A binder for this site on a cation transporter from Anaerovibrio faces a mixed chemical problem. The surface is mostly helical, with lysines and acidic side chains lying close to small and hydrophobic ones. A partner must accommodate both signs of charge while making up for the water it strips from polar groups.

The target sequence, possibly a single domain of the transporter, is MKKNIKLDGLDCAVCAGKMEDGISKLEGVKSCKISYMSQRMIIDVEDGSYDTVMKSAKKIIHDLEPDVIING

The starting binder, a 124-residue nanobody, is QVQLVESGGGLVQTGDSLRLSCAASGRISHIDQMGWFRQAPGKERELVAAINSDGSITYYADFAKGRFTISRDNAKNMLYLRMSSLKPEDTAVYYCAAAYNEVIVTKAERYMYWGQGTQVTVSS

All structures here, and every gain, loss or lack of change, come from computation rather than measurement. Numbering runs sequentially along each chain, without antibody conventions. Each candidate is made from the running best and compared with it, and mutations are always in the binder.

## Candidate 1

Ile31Asn + Glu102Leu + Glu109Arg, in the CDR1 and CDR3 loops, is predicted to be deleterious. Glu102 packs against target Thr52 and Lys55 and forms salt bridges with target Lys55 and Lys59, whereas Ile31 and Glu109 only graze the surface. The candidate has no reliable pose. Leucine's inability to pair with lysines is a plausible cause, though three simultaneous mutations leave this uncertain.

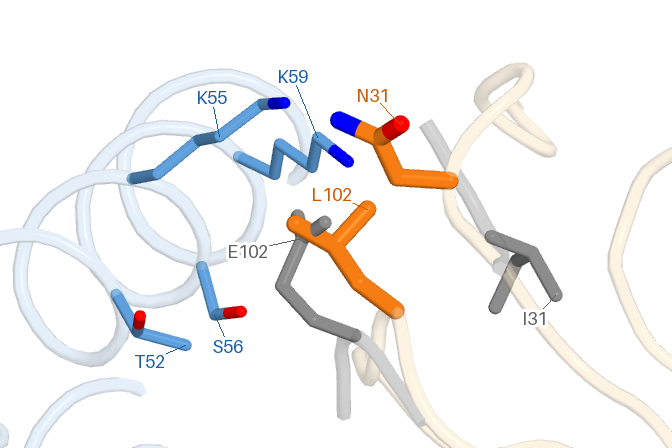
Glu102Leu and Ile31Asn are overlaid on the earlier pose near target Thr52, Lys55 and Lys59, with old side chains gray, new ones orange and target residues blue. Here and below, any dashes link polar atoms that lie close in one sampled model; the description keeps to bonds found in a majority of the models.

## Candidate 2

With Ser29Pro + Asp32Glu in CDR1, the modelled interaction gets much stronger. Serine scarcely reaches target Asp63, but proline packs against it, and the backbone of binder His30 gains a hydrogen bond to the same aspartate. The longer Glu32 keeps the salt bridge to target Lys59. Binder Gln1 loses its hydrogen bond to target Lys18, and binder Arg27 its packing on Asp63. Proline may hold the loop in a favorable shape, although neither mutation is tested alone. Both enter the running best.

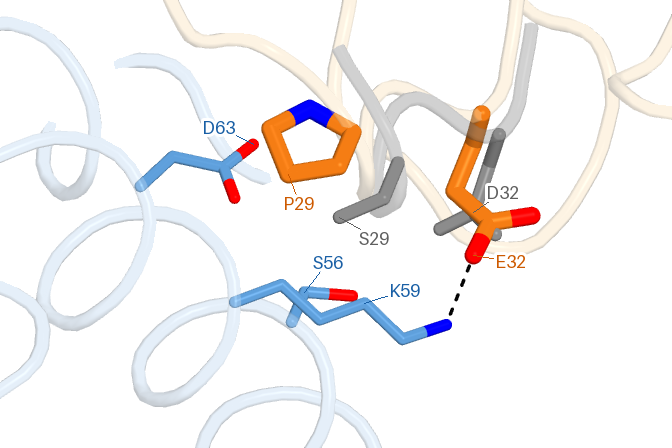
Asp32Glu and Ser29Pro are shown with target Ser56, Lys59 and Asp63.

## Candidate 3

Tyr100Pro, in CDR3, is predicted to be strongly deleterious. The tyrosine packs against target Lys59, Ile60 and Asp63, hydrogen-bonds to Asp63, and makes a backbone hydrogen bond to target Ser56. Proline lacks the aromatic ring, the hydroxyl and the backbone NH, which probably explains why no dependable pose remains.

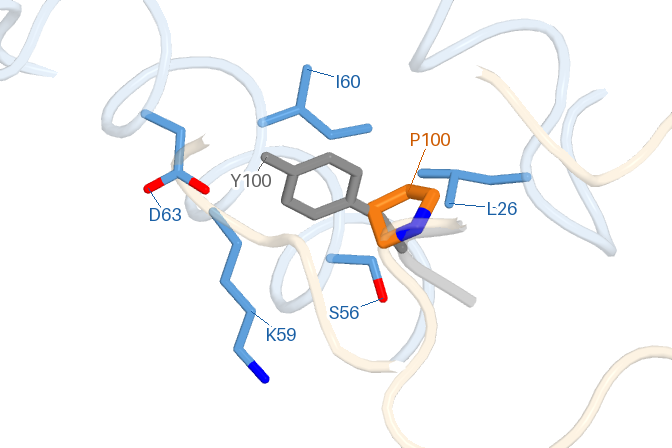
Tyr100Pro is overlaid on the earlier pose among target Ser56, Lys59, Ile60 and Asp63.

## Candidate 4

Pro29Arg + Ile31Tyr + Asn101Val, spanning CDR1 and CDR3, makes the modelled interaction much weaker. It replaces the proline resting on target Asp63, enlarges a marginal neighbor of that aspartate, and swaps the amide lying against target Leu26 for a branched hydrocarbon. Arginine near aspartate and valine near leucine both look reasonable on paper, yet the pose becomes uncertain, and no single mutation can be blamed.

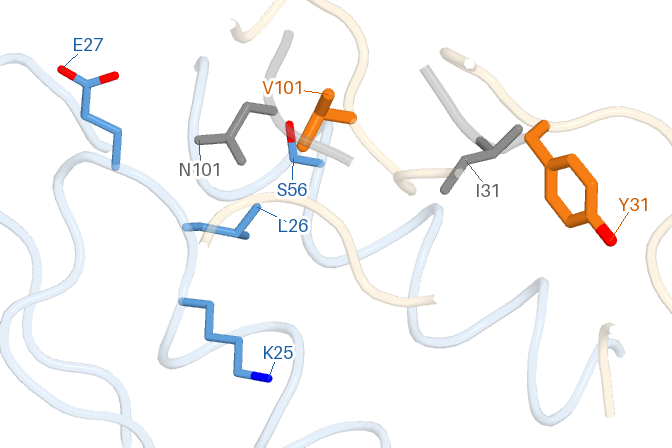
Asn101Val and Ile31Tyr are shown with target Lys25, Leu26, Glu27 and Ser56.

## Candidate 5

For Pro29Ser in CDR1 + Arg110Lys in CDR3, the prediction is strongly deleterious. Serine gives up the packing on target Asp63. Lysine preserves the salt bridge to target Glu27 but lacks arginine's broad guanidinium group and no longer packs there. Binder Arg27 regains packing on Asp63, and binder Asn101 adds a hydrogen bond to the Glu27 backbone, without compensating. Close fit appears to matter alongside charge, at one or both positions.

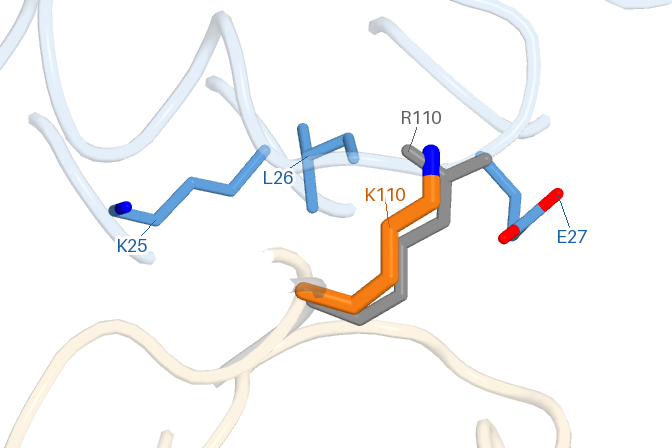
Arg110Lys is shown beside target Lys25, Leu26 and Glu27.

## Candidate 6

The modelled interaction weakens greatly with His30Ser + Glu32Asp in CDR1. Ser30 still contacts target Lys59 and hydrogen-bonds to target Asp63, but histidine's packing and backbone hydrogen bond to Asp63 disappear, as does the packing of binder Pro29. Asp32 retains the Lys59 salt bridge. The contacts suggest a loosened hold on Asp63, although the shorter acid may also contribute.

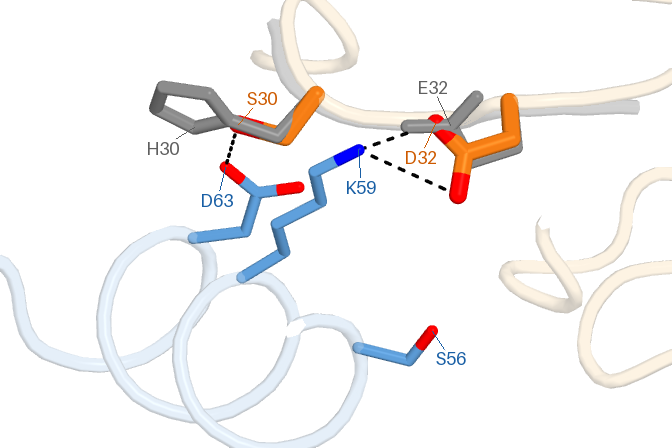
His30Ser and Glu32Asp are shown with target Ser56, Lys59 and Asp63.

## Candidate 7

Arg110Ser, in CDR3, is predicted to be highly deleterious. Arginine both packs against target Glu27 and pairs with its charge, while the short, neutral serine only skims Glu27 and target Lys25. Binder Val105 now packs on Glu27 and binder Gln1 recovers its hydrogen bond to target Lys18, but these evidently do not suffice. This single mutation supports the value of a long, positive side chain here.

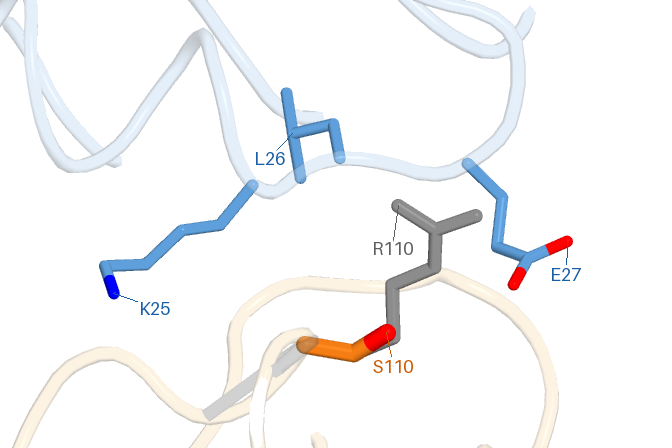
Arg110Ser is shown near target Lys25, Leu26 and Glu27.

## Candidate 8

Pro29Lys + His30Glu, in CDR1, yields a far weaker modelled interaction. Both original residues pack against target Asp63, and His30 also hydrogen-bonds to it through side chain and backbone. Glutamate could repel that aspartate, while lysine removes proline's backbone restraint. With no trustworthy pose for the candidate, both explanations remain inferences.

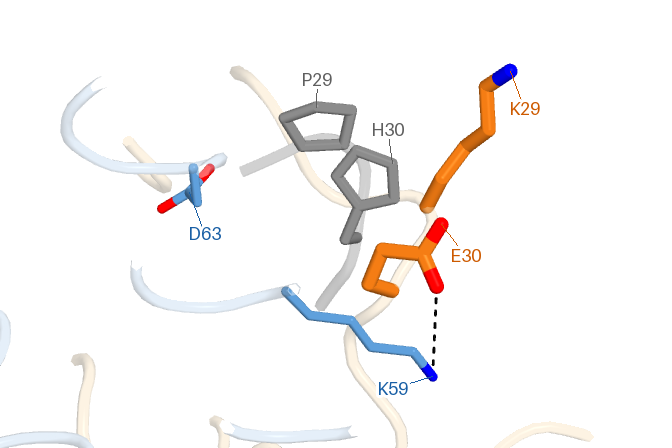
His30Glu and Pro29Lys are shown with target Lys59 and Asp63.

## Candidate 9

Ile57Thr, in CDR2, is predicted to be beneficial. The mutation keeps a β-branched side chain while making it smaller and more polar. Neither residue makes steady contact with the target, so the contacts do not explain the gain. Thr57 joins the running best.

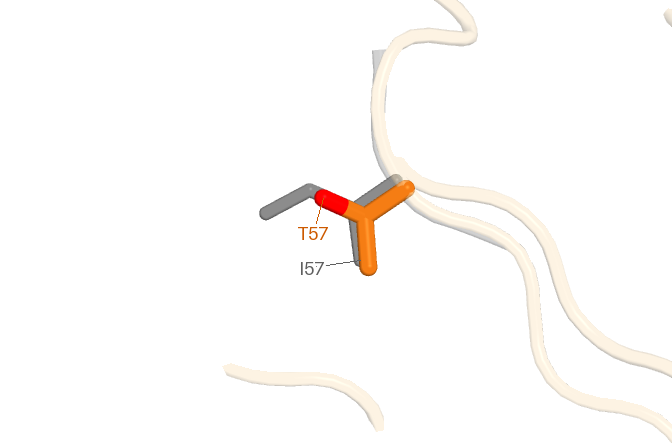
Ile57Thr is shown with no target residue close enough to be drawn.

## Candidate 10

A strongly deleterious effect is predicted for Glu102Lys + Tyr111Asp in CDR3. In the running best, Glu102 packs against target Thr52 and forms a salt bridge with target Lys55, while Tyr111 just brushes target Lys25. The candidate cannot be placed with confidence. Reversing the charge beside Lys55 would turn attraction into repulsion, though losing the aromatic ring at 111 may also disturb the loop.

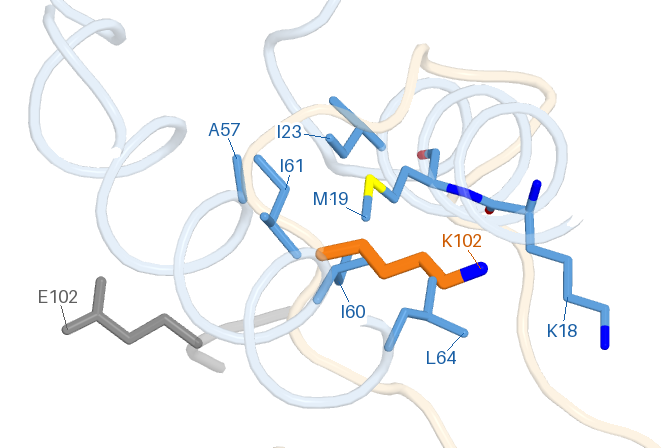
Glu102Lys is overlaid on the earlier pose, with target residues including Lys18, Ile23, Ile60 and Leu64 drawn.

## Candidate 11

With Glu102Gln + Val105Thr + Lys107Arg, all in CDR3, the modelled interaction gets stronger. Gln102 gives up the salt bridge, but packs against target Thr52 and Lys55 and hydrogen-bonds to target Ser56. Thr105 loses valine's faint contact with target Glu27, and Arg107 acquires one that lysine lacked. An amide can both donate and accept hydrogen bonds and is cheaper to desolvate than a carboxylate, which may help, but its contribution is not isolated. All three mutations are carried forward.

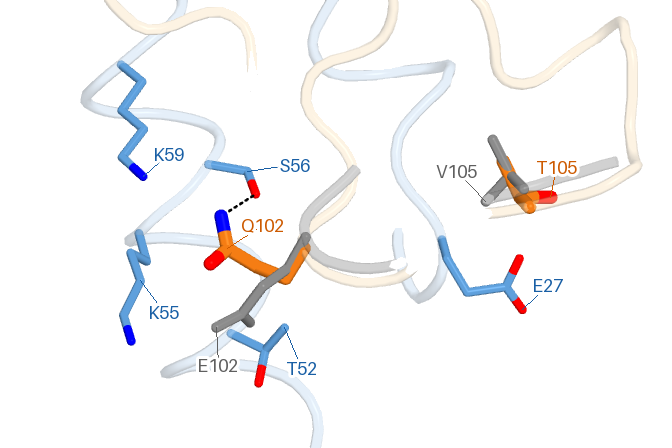
Glu102Gln and Val105Thr are shown with target Glu27, Thr52, Lys55, Ser56 and Lys59.

## Candidate 12

Arg27Glu, in CDR1, is predicted to be strongly deleterious. The arginine hydrogen-bonds to the backbone of target Asp63 and packs against target Pro66, whereas glutamate makes only glancing contact with Asp63. A carboxylate cannot donate a hydrogen bond to a backbone carbonyl, and its charge is probably unwelcome beside the aspartate.

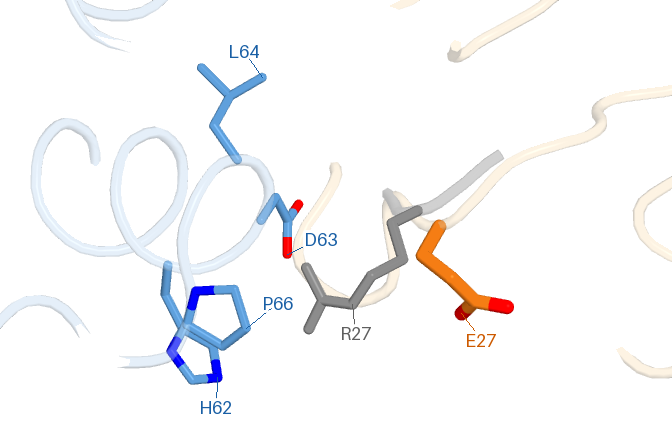
Arg27Glu is shown with target His62, Asp63, Leu64 and Pro66.

## Candidate 13

Pro29Leu + His30Ala, in CDR1, greatly weakens the modelled interaction. Alanine removes the imidazole that lies against target Lys59 and Asp63 and hydrogen-bonds to the latter. Leucine remains nonpolar but lacks the proline ring that rests on Asp63. No convincing pose emerges, suggesting that hydrophobicity alone cannot replace the shape and hydrogen bonding of this pair.

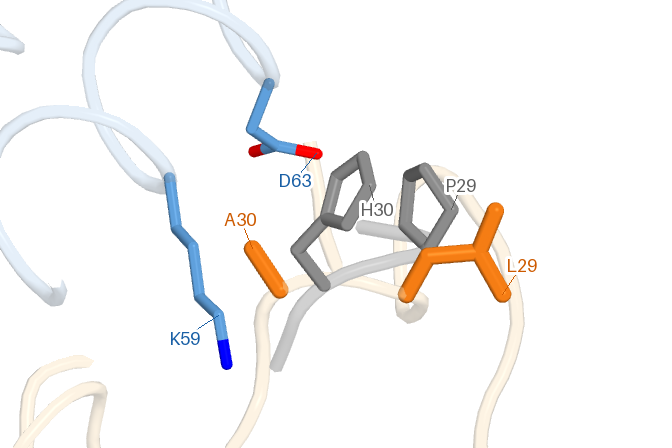
His30Ala and Pro29Leu are shown with target Lys59 and Asp63.

## Candidate 14

The prediction for Arg27Trp, in CDR1, is strongly deleterious. Tryptophan keeps neither the hydrogen bond to the backbone of target Asp63 nor the packing on target Pro66, and hardly meets Asp63 at all. Since a large neutral ring fares poorly, as glutamate does, the position seems to need arginine's flexible reach and positive, hydrogen-donating tip.

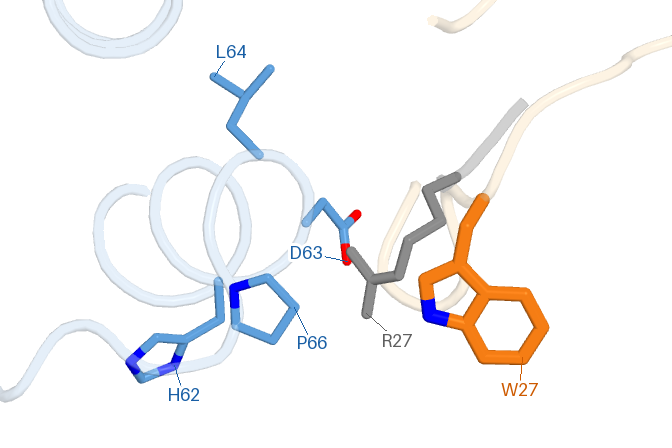
Arg27Trp is shown with target His62, Asp63, Leu64 and Pro66.

## Candidate 15

His30Trp in CDR1 + Gln102Glu in CDR3 leaves the modelled interaction much weaker. A bulky indole replaces the imidazole fitted against target Lys59 and Asp63, and an acid replaces the amide that hydrogen-bonds to target Ser56. The pose is no longer well defined. Earlier designs accommodate Glu102, so crowding at position 30 is the likelier cause, though it is not tested separately.

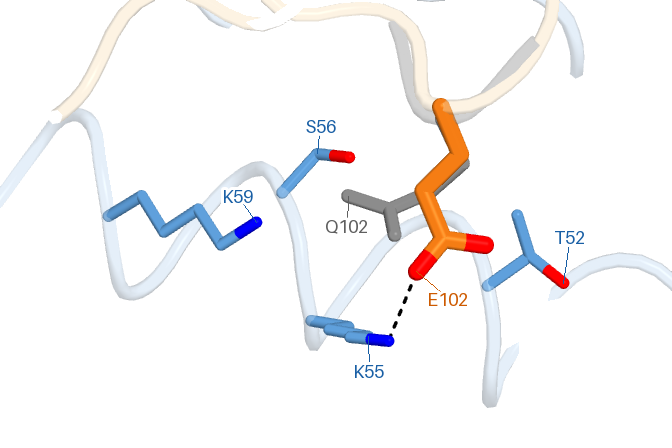
Gln102Glu is shown with target Thr52, Lys55, Ser56 and Lys59.

## Candidate 16

Tyr100Met + Glu109Phe + Tyr111Phe, in CDR3, is predicted to be highly deleterious, with no reliable pose. Methionine might pack against target Ile60, but it cannot reproduce tyrosine's flat ring or its hydrogen bond to target Asp63. The other two mutations remove polar groups from residues that only lightly touch target Lys25. Position 100 is the main suspect because it has the most to lose.

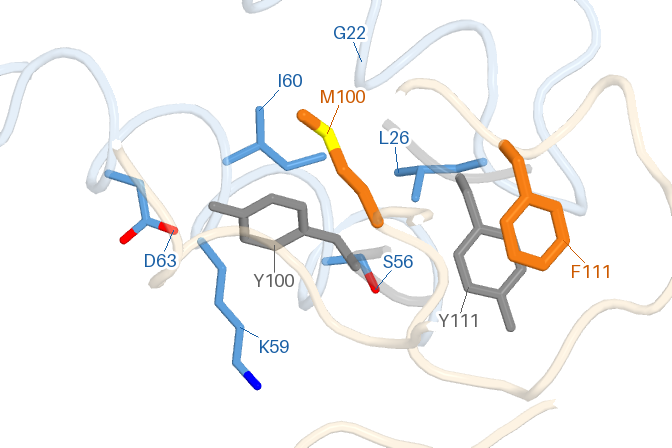
Tyr100Met and Tyr111Phe are shown with target Leu26, Ser56, Lys59, Ile60 and Asp63.

## Candidate 17

With Glu32Arg in CDR1 + Tyr100Ser in CDR3, the modelled interaction gets far weaker. Both original residues pack against target Lys59, with which Glu32 also forms a salt bridge. Arginine would bring like charges together, and serine, despite its hydroxyl, is probably too short to span target Lys59, Ile60 and Asp63. Either could account for the absence of a credible pose.

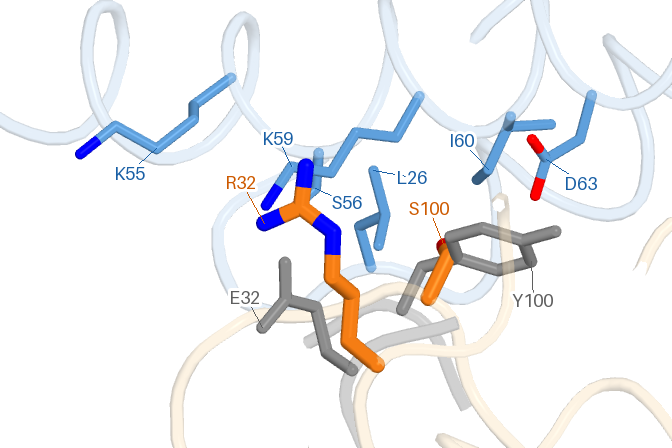
Tyr100Ser and Glu32Arg are overlaid on the earlier pose near target Ser56, Lys59, Ile60 and Asp63.

## What the target favors

The overall best is candidate 11, which carries Ser29Pro + Asp32Glu + Ile57Thr + Glu102Gln + Val105Thr + Lys107Arg. Its interface is modelled with confidence, and its predicted interaction is far stronger than that of the starting binder.

Its sequence is QVQLVESGGGLVQTGDSLRLSCAASGRIPHIEQMGWFRQAPGKERELVAAINSDGSTTYYADFAKGRFTISRDNAKNMLYLRMSSLKPEDTAVYYCAAAYNQVITTRAERYMYWGQGTQVTVSS

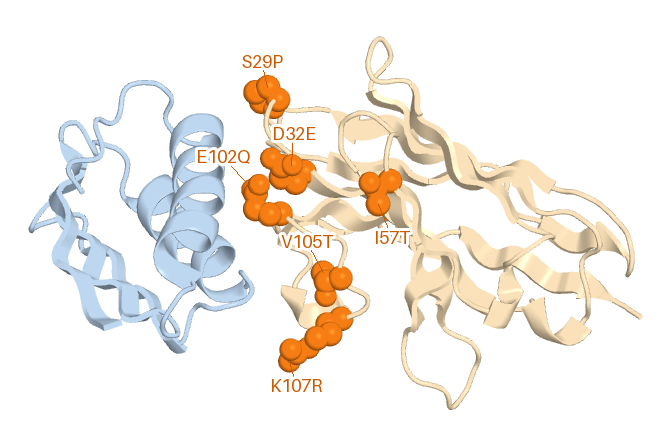
The final complex has the target in pale blue, the binder in pale orange, and side chains that differ from the start as orange spheres.

The predictions favor a binder that closely surrounds target Lys59 and Asp63. Binder Tyr100 supplies an aromatic ring and a hydroxyl, His30 a compact hydrogen-bonding ring, Pro29 a rigid packing surface, and Glu32 a negative charge for the lysine. Two binder arginines flank this center, Arg27 reaching the Asp63 backbone and target Pro66, and Arg110 pairing with and packing against target Glu27. Single mutations support Arg27, Tyr100 and Arg110 directly, while the evidence at positions 29, 30 and 32 comes from combinations.

Binder position 102 appears to suit a long polar side chain, glutamine or glutamate, beside target Thr52 and Lys55. Binder Asn101 against target Leu26, and binder Met112 against target Gly22 and Ile60, extend the contact, although Met112 is never varied. Threonine is favored over isoleucine at 57 for reasons the interface does not reveal.

The predictions argue against placing like charges beside target Lys55, Lys59 or Asp63, against shrinking Tyr100 or Arg110, and against disturbing the Pro29–His30 pair. They also disfavor trading a fitted hydrogen-bonding side chain for mere bulk: this surface appears to reward residues that supply close packing and a polar partner together.